Engineer: How can a small protein grip a helix whose nonpolar patch lies among charged and polar side chains? That is the problem at this site on a DUF5780 domain-containing protein from the Chryseobacterium group.

The target is: MKKTLFTLTILLLFSCGKKQEYSPEIEAKAGKIVDSIMASNQQKANLDTKESFLDKELTKNSPVQVLKYRFVEKEYSTYKDVALTYKNVSDKTISAIRFEWYGENSFGEPADMGVSTGTGGGFTDDALKPGKTDSGQWDILSRDGKKLIGARAYEVAFEDGTKWKLNNN

The starting 67-residue minibinder is: QRPPYYAGDGPRAAAYREYYLREAERLRGHFDDPKELRVLEEILEELIEDPRLSARELRRRARRRLQ

Structure prediction before any mutation:
Amino acid sequence: MKKTLFTLTILLLFSCGKKQEYSPEIEAKAGKIVDSIMASNQQKANLDTKESFLDKELTKNSPVQVLKYRFVEKEYSTYKDVALTYKNVSDKTISAIRFEWYGENSFGEPADMGVSTGTGGGFTDDALKPGKTDSGQWDILSRDGKKLIGARAYEVAFEDGTKWKLNNN
Amino acid sequence: QRPPYYAGDGPRAAAYREYYLREAERLRGHFDDPKELRVLEEILEELIEDPRLSARELRRRARRRLQ
Repeated sequence: MKKTLFTLTILLLFSCGKKQEYSPEIEAKAGKIVDSIMASNQQKANLDTKESFLDKELTKNSPVQVLKYRFVEKEYSTYKDVALTYKNVSDKTISAIRFEWYGENSFGEPADMGVSTGTGGGFTDDALKPGKTDSGQWDILSRDGKKLIGARAYEVAFEDGTKWKLNNN
Repeated sequence: QRPPYYAGDGPRAAAYREYYLREAERLRGHFDDPKELRVLEEILEELIEDPRLSARELRRRARRRLQ
């Protein structure tokens, strides 16, 4: 009893793609093109994000209104955290909130917000009854944060199992 | 977390695409070589069609077109 088991050869040859090295000139030209596009794209994205935090129509129907938002200096550190004061303006008890915010440094550039630049976020699952105000502070350890431009809730969960989401299309 | 400039088909996505097309006009001023300009325009068109393309993937496509 003898079985030949060598059956796949041509597919291996076709799956071994070309490993081409582009010239340094082509690499540099490609880099210049893409880097220029990505810098412009990032700049536009940052401006759009900043402007969205200034647009009160986006949050007018939010069950959570952010009343105060700031960077907080830490004792014995130059790093900053984010603090919010916020209110449940709905008629239902809130069970959880996801916040987002936008910050700038002293030069008006997007600030270090911890895991991201310009934008940041925080979460709370402390219950908040209708009409009540609460505060929170998040240890994001911003290295250069100077000014929060805005802060808002983008997702709210209620104790009855329903949710609200910010419509930012 | 949601990306600030990936907004589907809403008015913000449309405004983003319109700005990006105008920005392409400004970017042309940084390139003199007609081949580089054509590749720039082609890469911008691909990014407009799929805004989630990474810089690494765009570089790969640009290299192929420049060769």

Analyst: The structures and outcomes here are all computed, not measured. The binder's three helices gather around target Ala30, Ile33, Val34 and Ile37, with salt bridges nearby. Each variant mutates the binder that is the running best, initially this one.

Engineer: Would Arg2 to Met with Tyr20 to Thr make the binder better?

Analyst: Probably, yes, and both mutations carry forward. Loop residue 2 gives up a salt bridge to target Glu100, escapes the like charge of target Arg152, and settles against target Asn41 and Gln42. In helix 1, residue 20 trades packing for a hydrogen bond to that same Asn41. Either change could be responsible.

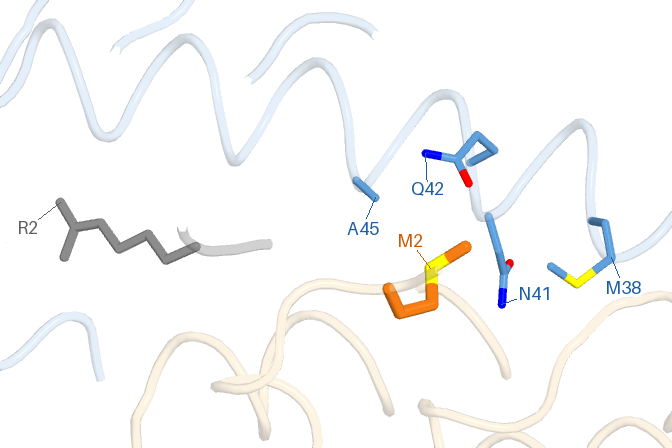
Arg2 to Met, old side chain gray and new orange, appears with target Asn41 and Gln42 in blue. These views use one predicted model apiece and draw its polar contacts as dashes; the text goes by what most predictions agree on, which may be fewer bonds.

Engineer: Could Tyr16 to His with Ala62 to Ile give a tighter hold?

Analyst: No, the predicted hold is far looser, with no reliable placement. Binder Tyr16 normally hydrogen-bonds to target Asn41, while binder Ala62 meets target Ala30. Isoleucine may crowd that close fit, or histidine may fall short of Asn41.

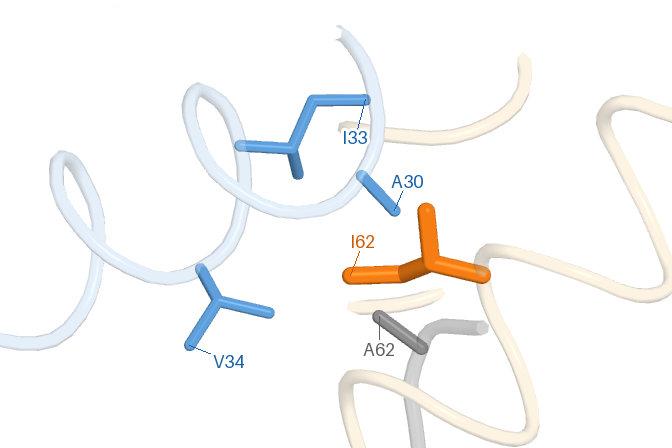
Ala62 to Ile is shown with target Ala30, Ile33 and Val34.

Engineer: In the model, does Leu40 to Tyr with Leu44 to Arg tighten or loosen the complex?

Analyst: Neither; it fares about the same, so the running best stays. The binder shifts, but both helix 2 positions still touch target Ile37. The tyrosine ring and arginine's carbon chain may substitute for leucine's nonpolar surface.

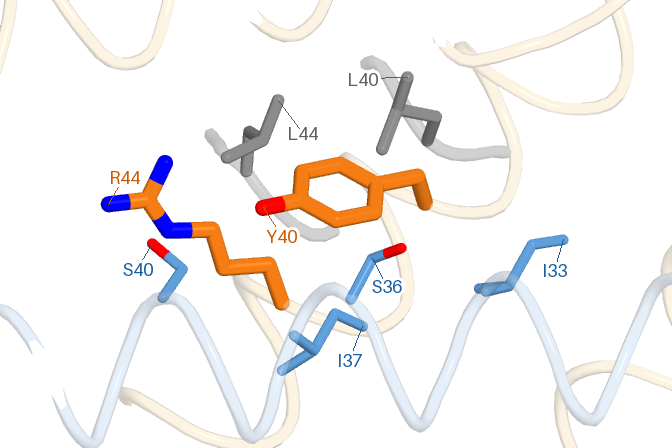
Leu40 to Tyr and Leu44 to Arg appear with target Ile33, Ser36 and Ile37.

Engineer: Does Gln1 to Leu with Pro11 to Glu compromise binding?

Analyst: Yes, the prediction is that it does. Binder Gln1 grazes target Gln42 and binder Pro11 rests on target Asn169, whereas neither replacement keeps a lasting contact. Binder Arg12 also loses hydrogen bonds to the target's tail, perhaps because proline helps shape the start of helix 1.

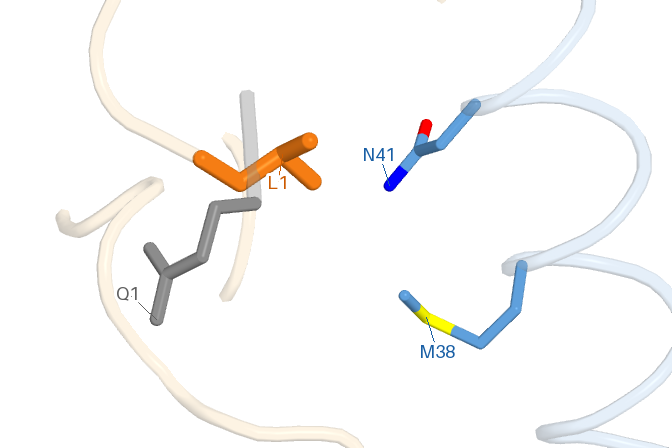
Gln1 to Leu is shown with target Met38 and Asn41.

Engineer: Does Tyr16 to Phe with Val39 to Ala bring stronger binding?

Analyst: No, predicted binding roughly matches the running best, which stays. Phenylalanine cannot hydrogen-bond to target Asn41 but still lies against it, and alanine hardly reaches target Ile33. The hydroxyl and valine's extra bulk seem dispensable here.

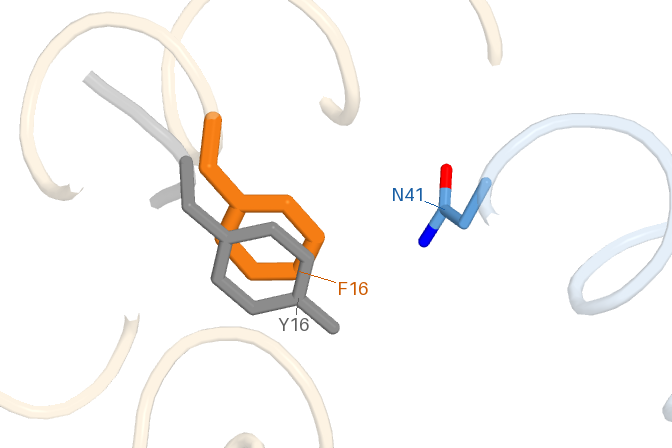
Tyr16 to Phe appears with target Asn41.

Engineer: Would Met2 to Gly with Ile43 to Leu improve the binder?

Analyst: Probably not; it looks worse. Glycine has no side chain to lay against target Asn41 and Gln42, and residue 43 in helix 2 exchanges packing against target Ile37 for glancing contacts. Lost surface or a floppier loop could explain it.

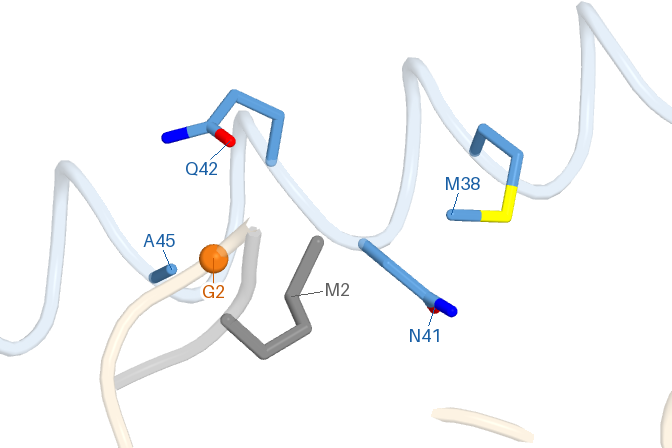
Met2 to Gly is shown with target Met38, Asn41, Gln42 and Ala45.

Engineer: Could Pro3 to Leu with Ile43 to Tyr tighten the hold?

Analyst: No, the modelled hold stays similar, and neither is kept. As the binder shifts, residue 3 moves from target Ala45 to Thr119, and residue 43 from target Ile37 to Ala30, Gly31 and Val34. New contacts may offset the lost ones.

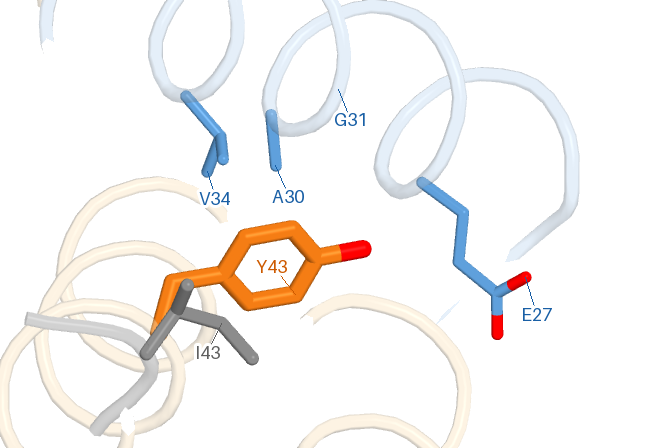
Ile43 to Tyr appears with target Ala30, Gly31 and Val34.

Engineer: Does Pro3 to Leu with Gly10 to Gln tighten or loosen the modelled complex?

Analyst: It loosens it. Neither new loop residue finds a steady partner, binder residues 3 and 6 leave target Ala45, and binder Arg12 loses its salt bridge to target Asp55. Glycine may permit a turn that glutamine resists.

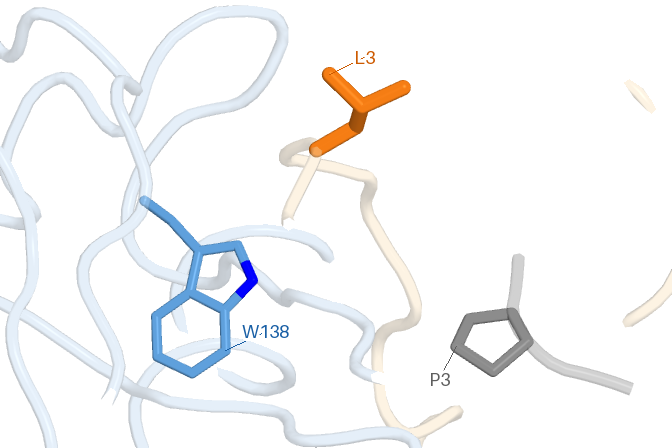
Pro3 to Leu is shown with target Trp138.

Engineer: Does Gly10 to Ser with Leu40 to Val compromise binding?

Analyst: Yes, severely in the prediction, which yields no dependable arrangement. Binder Gly10 only brushes target Asn169, but replacing it may disturb the loop. Binder Leu40 covers target Ile33 and Ile37, and valine may lack the reach that leucine and tyrosine share.

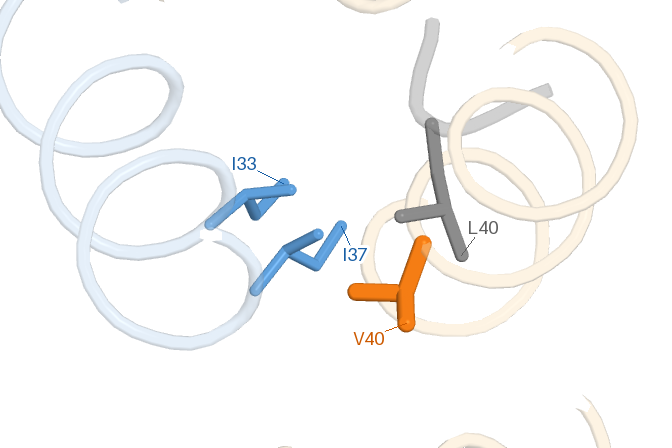
Leu40 to Val appears with target Ile33 and Ile37.

Engineer: Does Met2 to Tyr with Arg64 to Gln strengthen binding?

Analyst: No, predicted binding weakens. Tyrosine leaves methionine's place on target Asn41 and Gln42 and merely skims target Glu100 and Asn168. Residue 64 in helix 3 grazes target Tyr22 either way, so the loop change is the likelier cause.

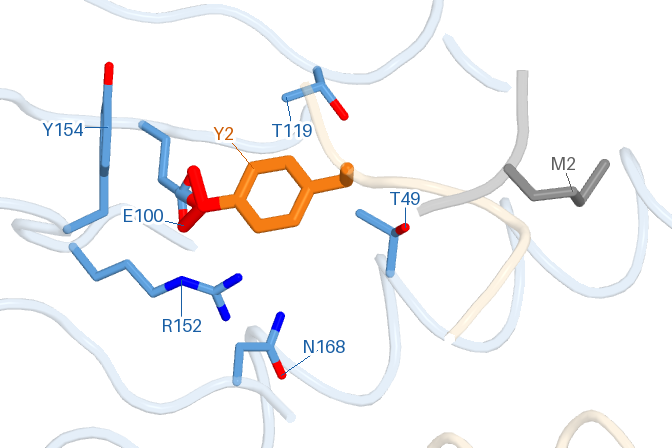
Met2 to Tyr is shown with target Glu100, Arg152 and Asn168.

Engineer: Would Ile43 to Leu with Leu44 to Val make a better binder?

Analyst: Probably, yes, and this becomes the running best. Binder Val44 keeps the contact with target Ile37, while residue 43 goes from packing there to lightly touching target Ile33, Val34 and Ile37. Binder Glu36 swaps its salt bridge with target Lys29 for contact with Ile33, and binder Leu58 reaches target Met38. The helices may nest better. Since Leu43 also appears in the poorer Gly2 variant, it cannot take the credit alone.

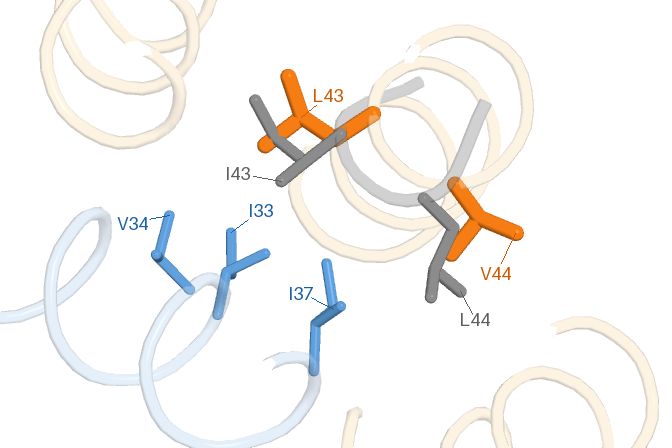
Ile43 to Leu and Leu44 to Val appear with target Ile33, Val34 and Ile37.

Engineer: Could Leu27 to Met with Leu66 to His give a firmer hold?

Analyst: No, a looser hold is expected. Residue 27 in helix 1 stays on target Ile37, but residue 66 in helix 3 leaves target Lys29 and Ala30 for Tyr22. Polar histidine may suit that stretch of helix less well than leucine.

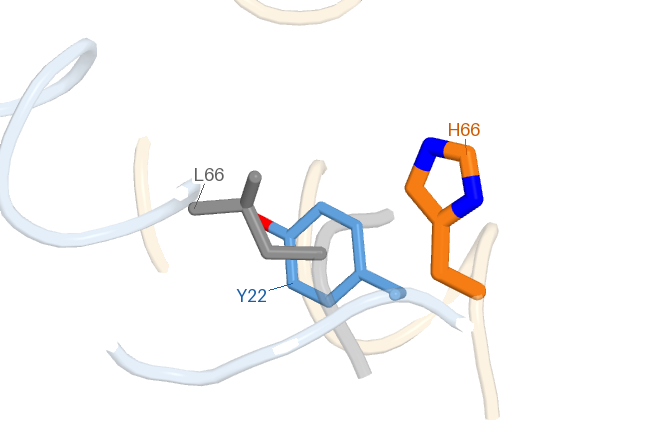
Leu66 to His is shown with target Tyr22.

Engineer: Does Thr20 to Met with Arg63 to Phe tighten or loosen the computed complex?

Analyst: It tightens it, and both carry forward. Methionine replaces a hydrogen bond to target Asn41 with packing across Ser40 and Asn41. Phenylalanine gives up the salt bridge to target Glu27 but still lies against it and Ile26. Nonpolar coverage may outweigh those polar bonds. Elsewhere, binder Met2 loses its contacts, binder Pro4 meets target Ala45 and Asp48, and binder Tyr19 hydrogen-bonds to target Gln43.

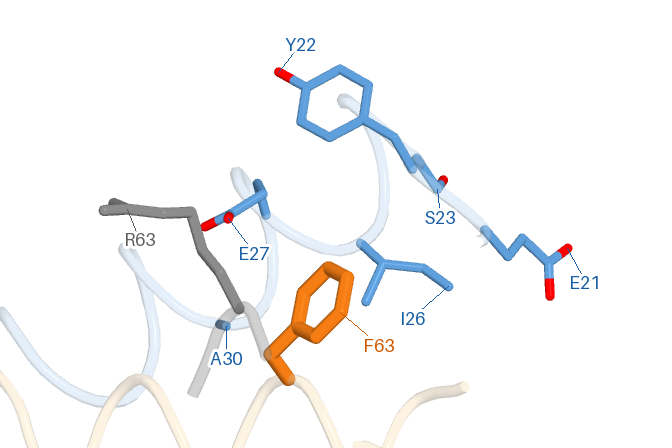
Arg63 to Phe appears with target Tyr22, Ile26 and Glu27.

Engineer: Does Val39 to Lys with Ala55 to Phe compromise binding?

Analyst: Yes, predicted binding is far worse, with no trustworthy structure to inspect. Binder Val39 faces target Ile33, where lysine might bury a charge. Binder Ala55 just reaches target Val34 and Met38, where a ring might not fit.

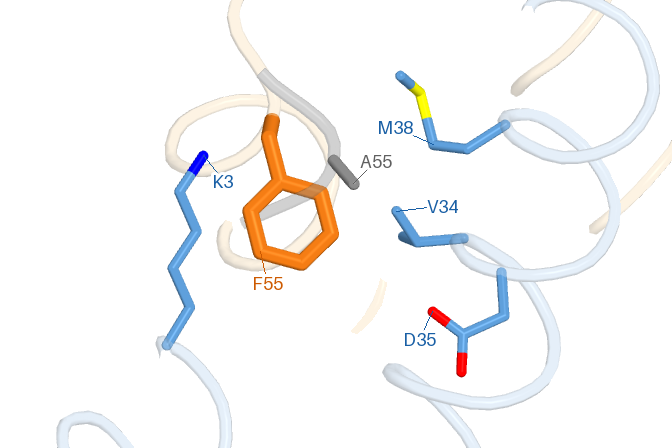
Ala55 to Phe is shown with target Val34, Asp35 and Met38.

Engineer: Does Tyr19 to Leu with Arg59 to Ala produce stronger binding?

Analyst: No, modelled binding weakens greatly. Residue 19 keeps target Lys44 but loses target Leu47 and the Gln43 hydrogen bond. Alanine forfeits helix 3's salt bridge to target Asp35 and most of arginine's packing. Both losses plausibly matter.

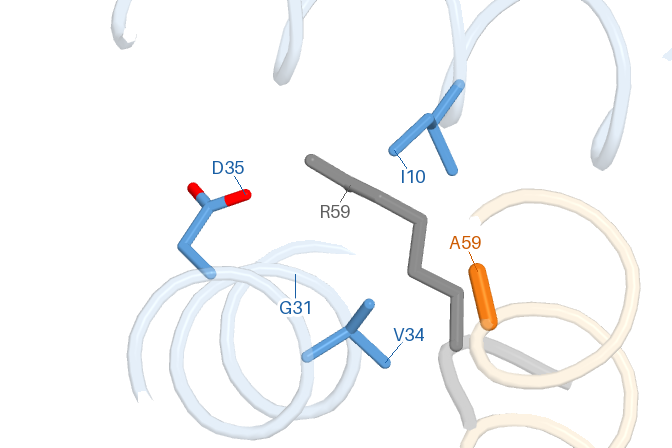
Arg59 to Ala appears with target Gly31, Val34 and Asp35.

Engineer: Would Tyr6 to Trp with Tyr19 to Gln improve the binder?

Analyst: Probably not; it looks far worse. Binder Tyr6 hydrogen-bonds to target Asp48, whereas tryptophan finds no stable contact. Glutamine, like leucine at 19, keeps only target Lys44. That suggests Tyr19 matters, though neither variant isolates it.

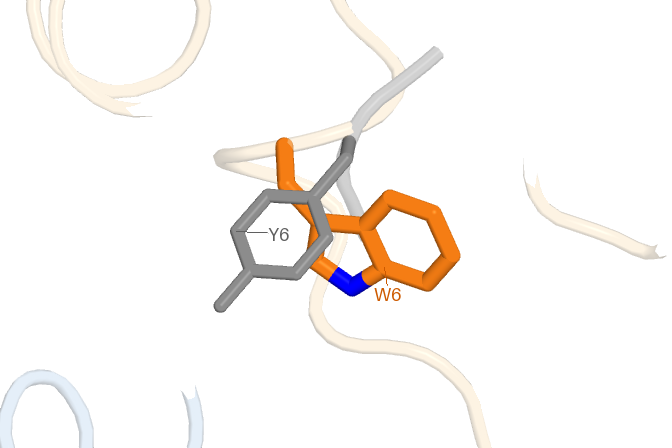
Tyr6 to Trp is shown with no target residue near enough to draw.

Engineer: Could Glu23 to Asn with Leu43 to Val tighten the hold?

Analyst: No, the predicted hold loosens. Asparagine keeps the hydrogen bond to target Ser40 without glutamate's packing, while valine rests on target Ile37. Binder Pro4 loses its contacts and binder Tyr19 its hydrogen bond, although binder Met2 regains contacts. No single cause is evident.

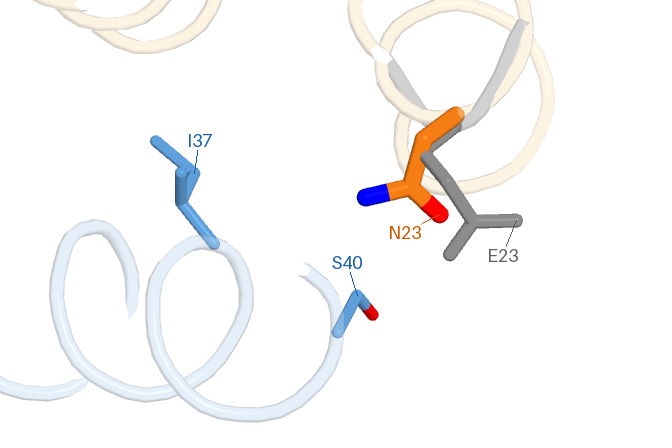
Glu23 to Asn appears with target Ile37 and Ser40.

Engineer: Which design is best overall?

Analyst: The one carrying Met2, Met20, Leu43, Val44 and Phe63, which is predicted to be far better than the start.

Its sequence is: QMPPYYAGDGPRAAAYREYMLREAERLRGHFDDPKELRVLEELVEELIEDPRLSARELRRRAFRRLQ

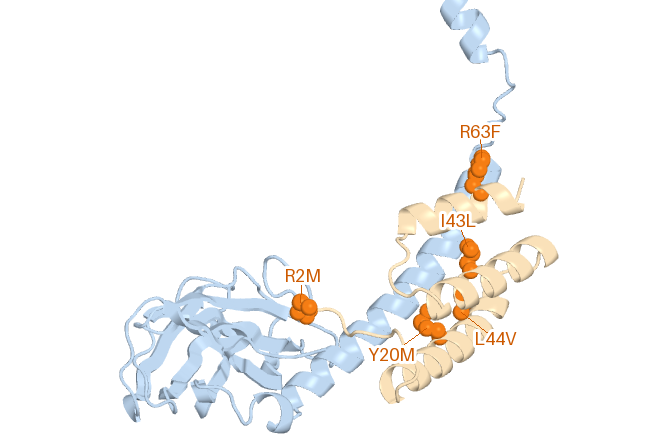
The whole complex shows the target in pale blue, the binder in pale orange, and side chains differing from the start as orange spheres.

Engineer: What does this target want from a binder?

Analyst: The predictions favor nonpolar cover for target Ile33 and Ile37, supplied by binder Phe31, Val39, Leu40 and Val44, with some latitude in size. Along helix 3, they favor small Ala62 and aliphatic Leu66 against target Ala30, Phe63 over target Ile26, and Arg59 paired with target Asp35. On the target's more polar stretch, they favor binder Met20 and Glu23 at Ser40, binder Tyr19 reaching Gln43, and binder Tyr6 reaching Asp48.

They disfavor variants that replace those two tyrosines or binder Gly10, shorten binder residues 40 or 59, add bulk at 55 or 62, or put charge at 39. Because the mutations come in pairs, each of these preferences remains an inference.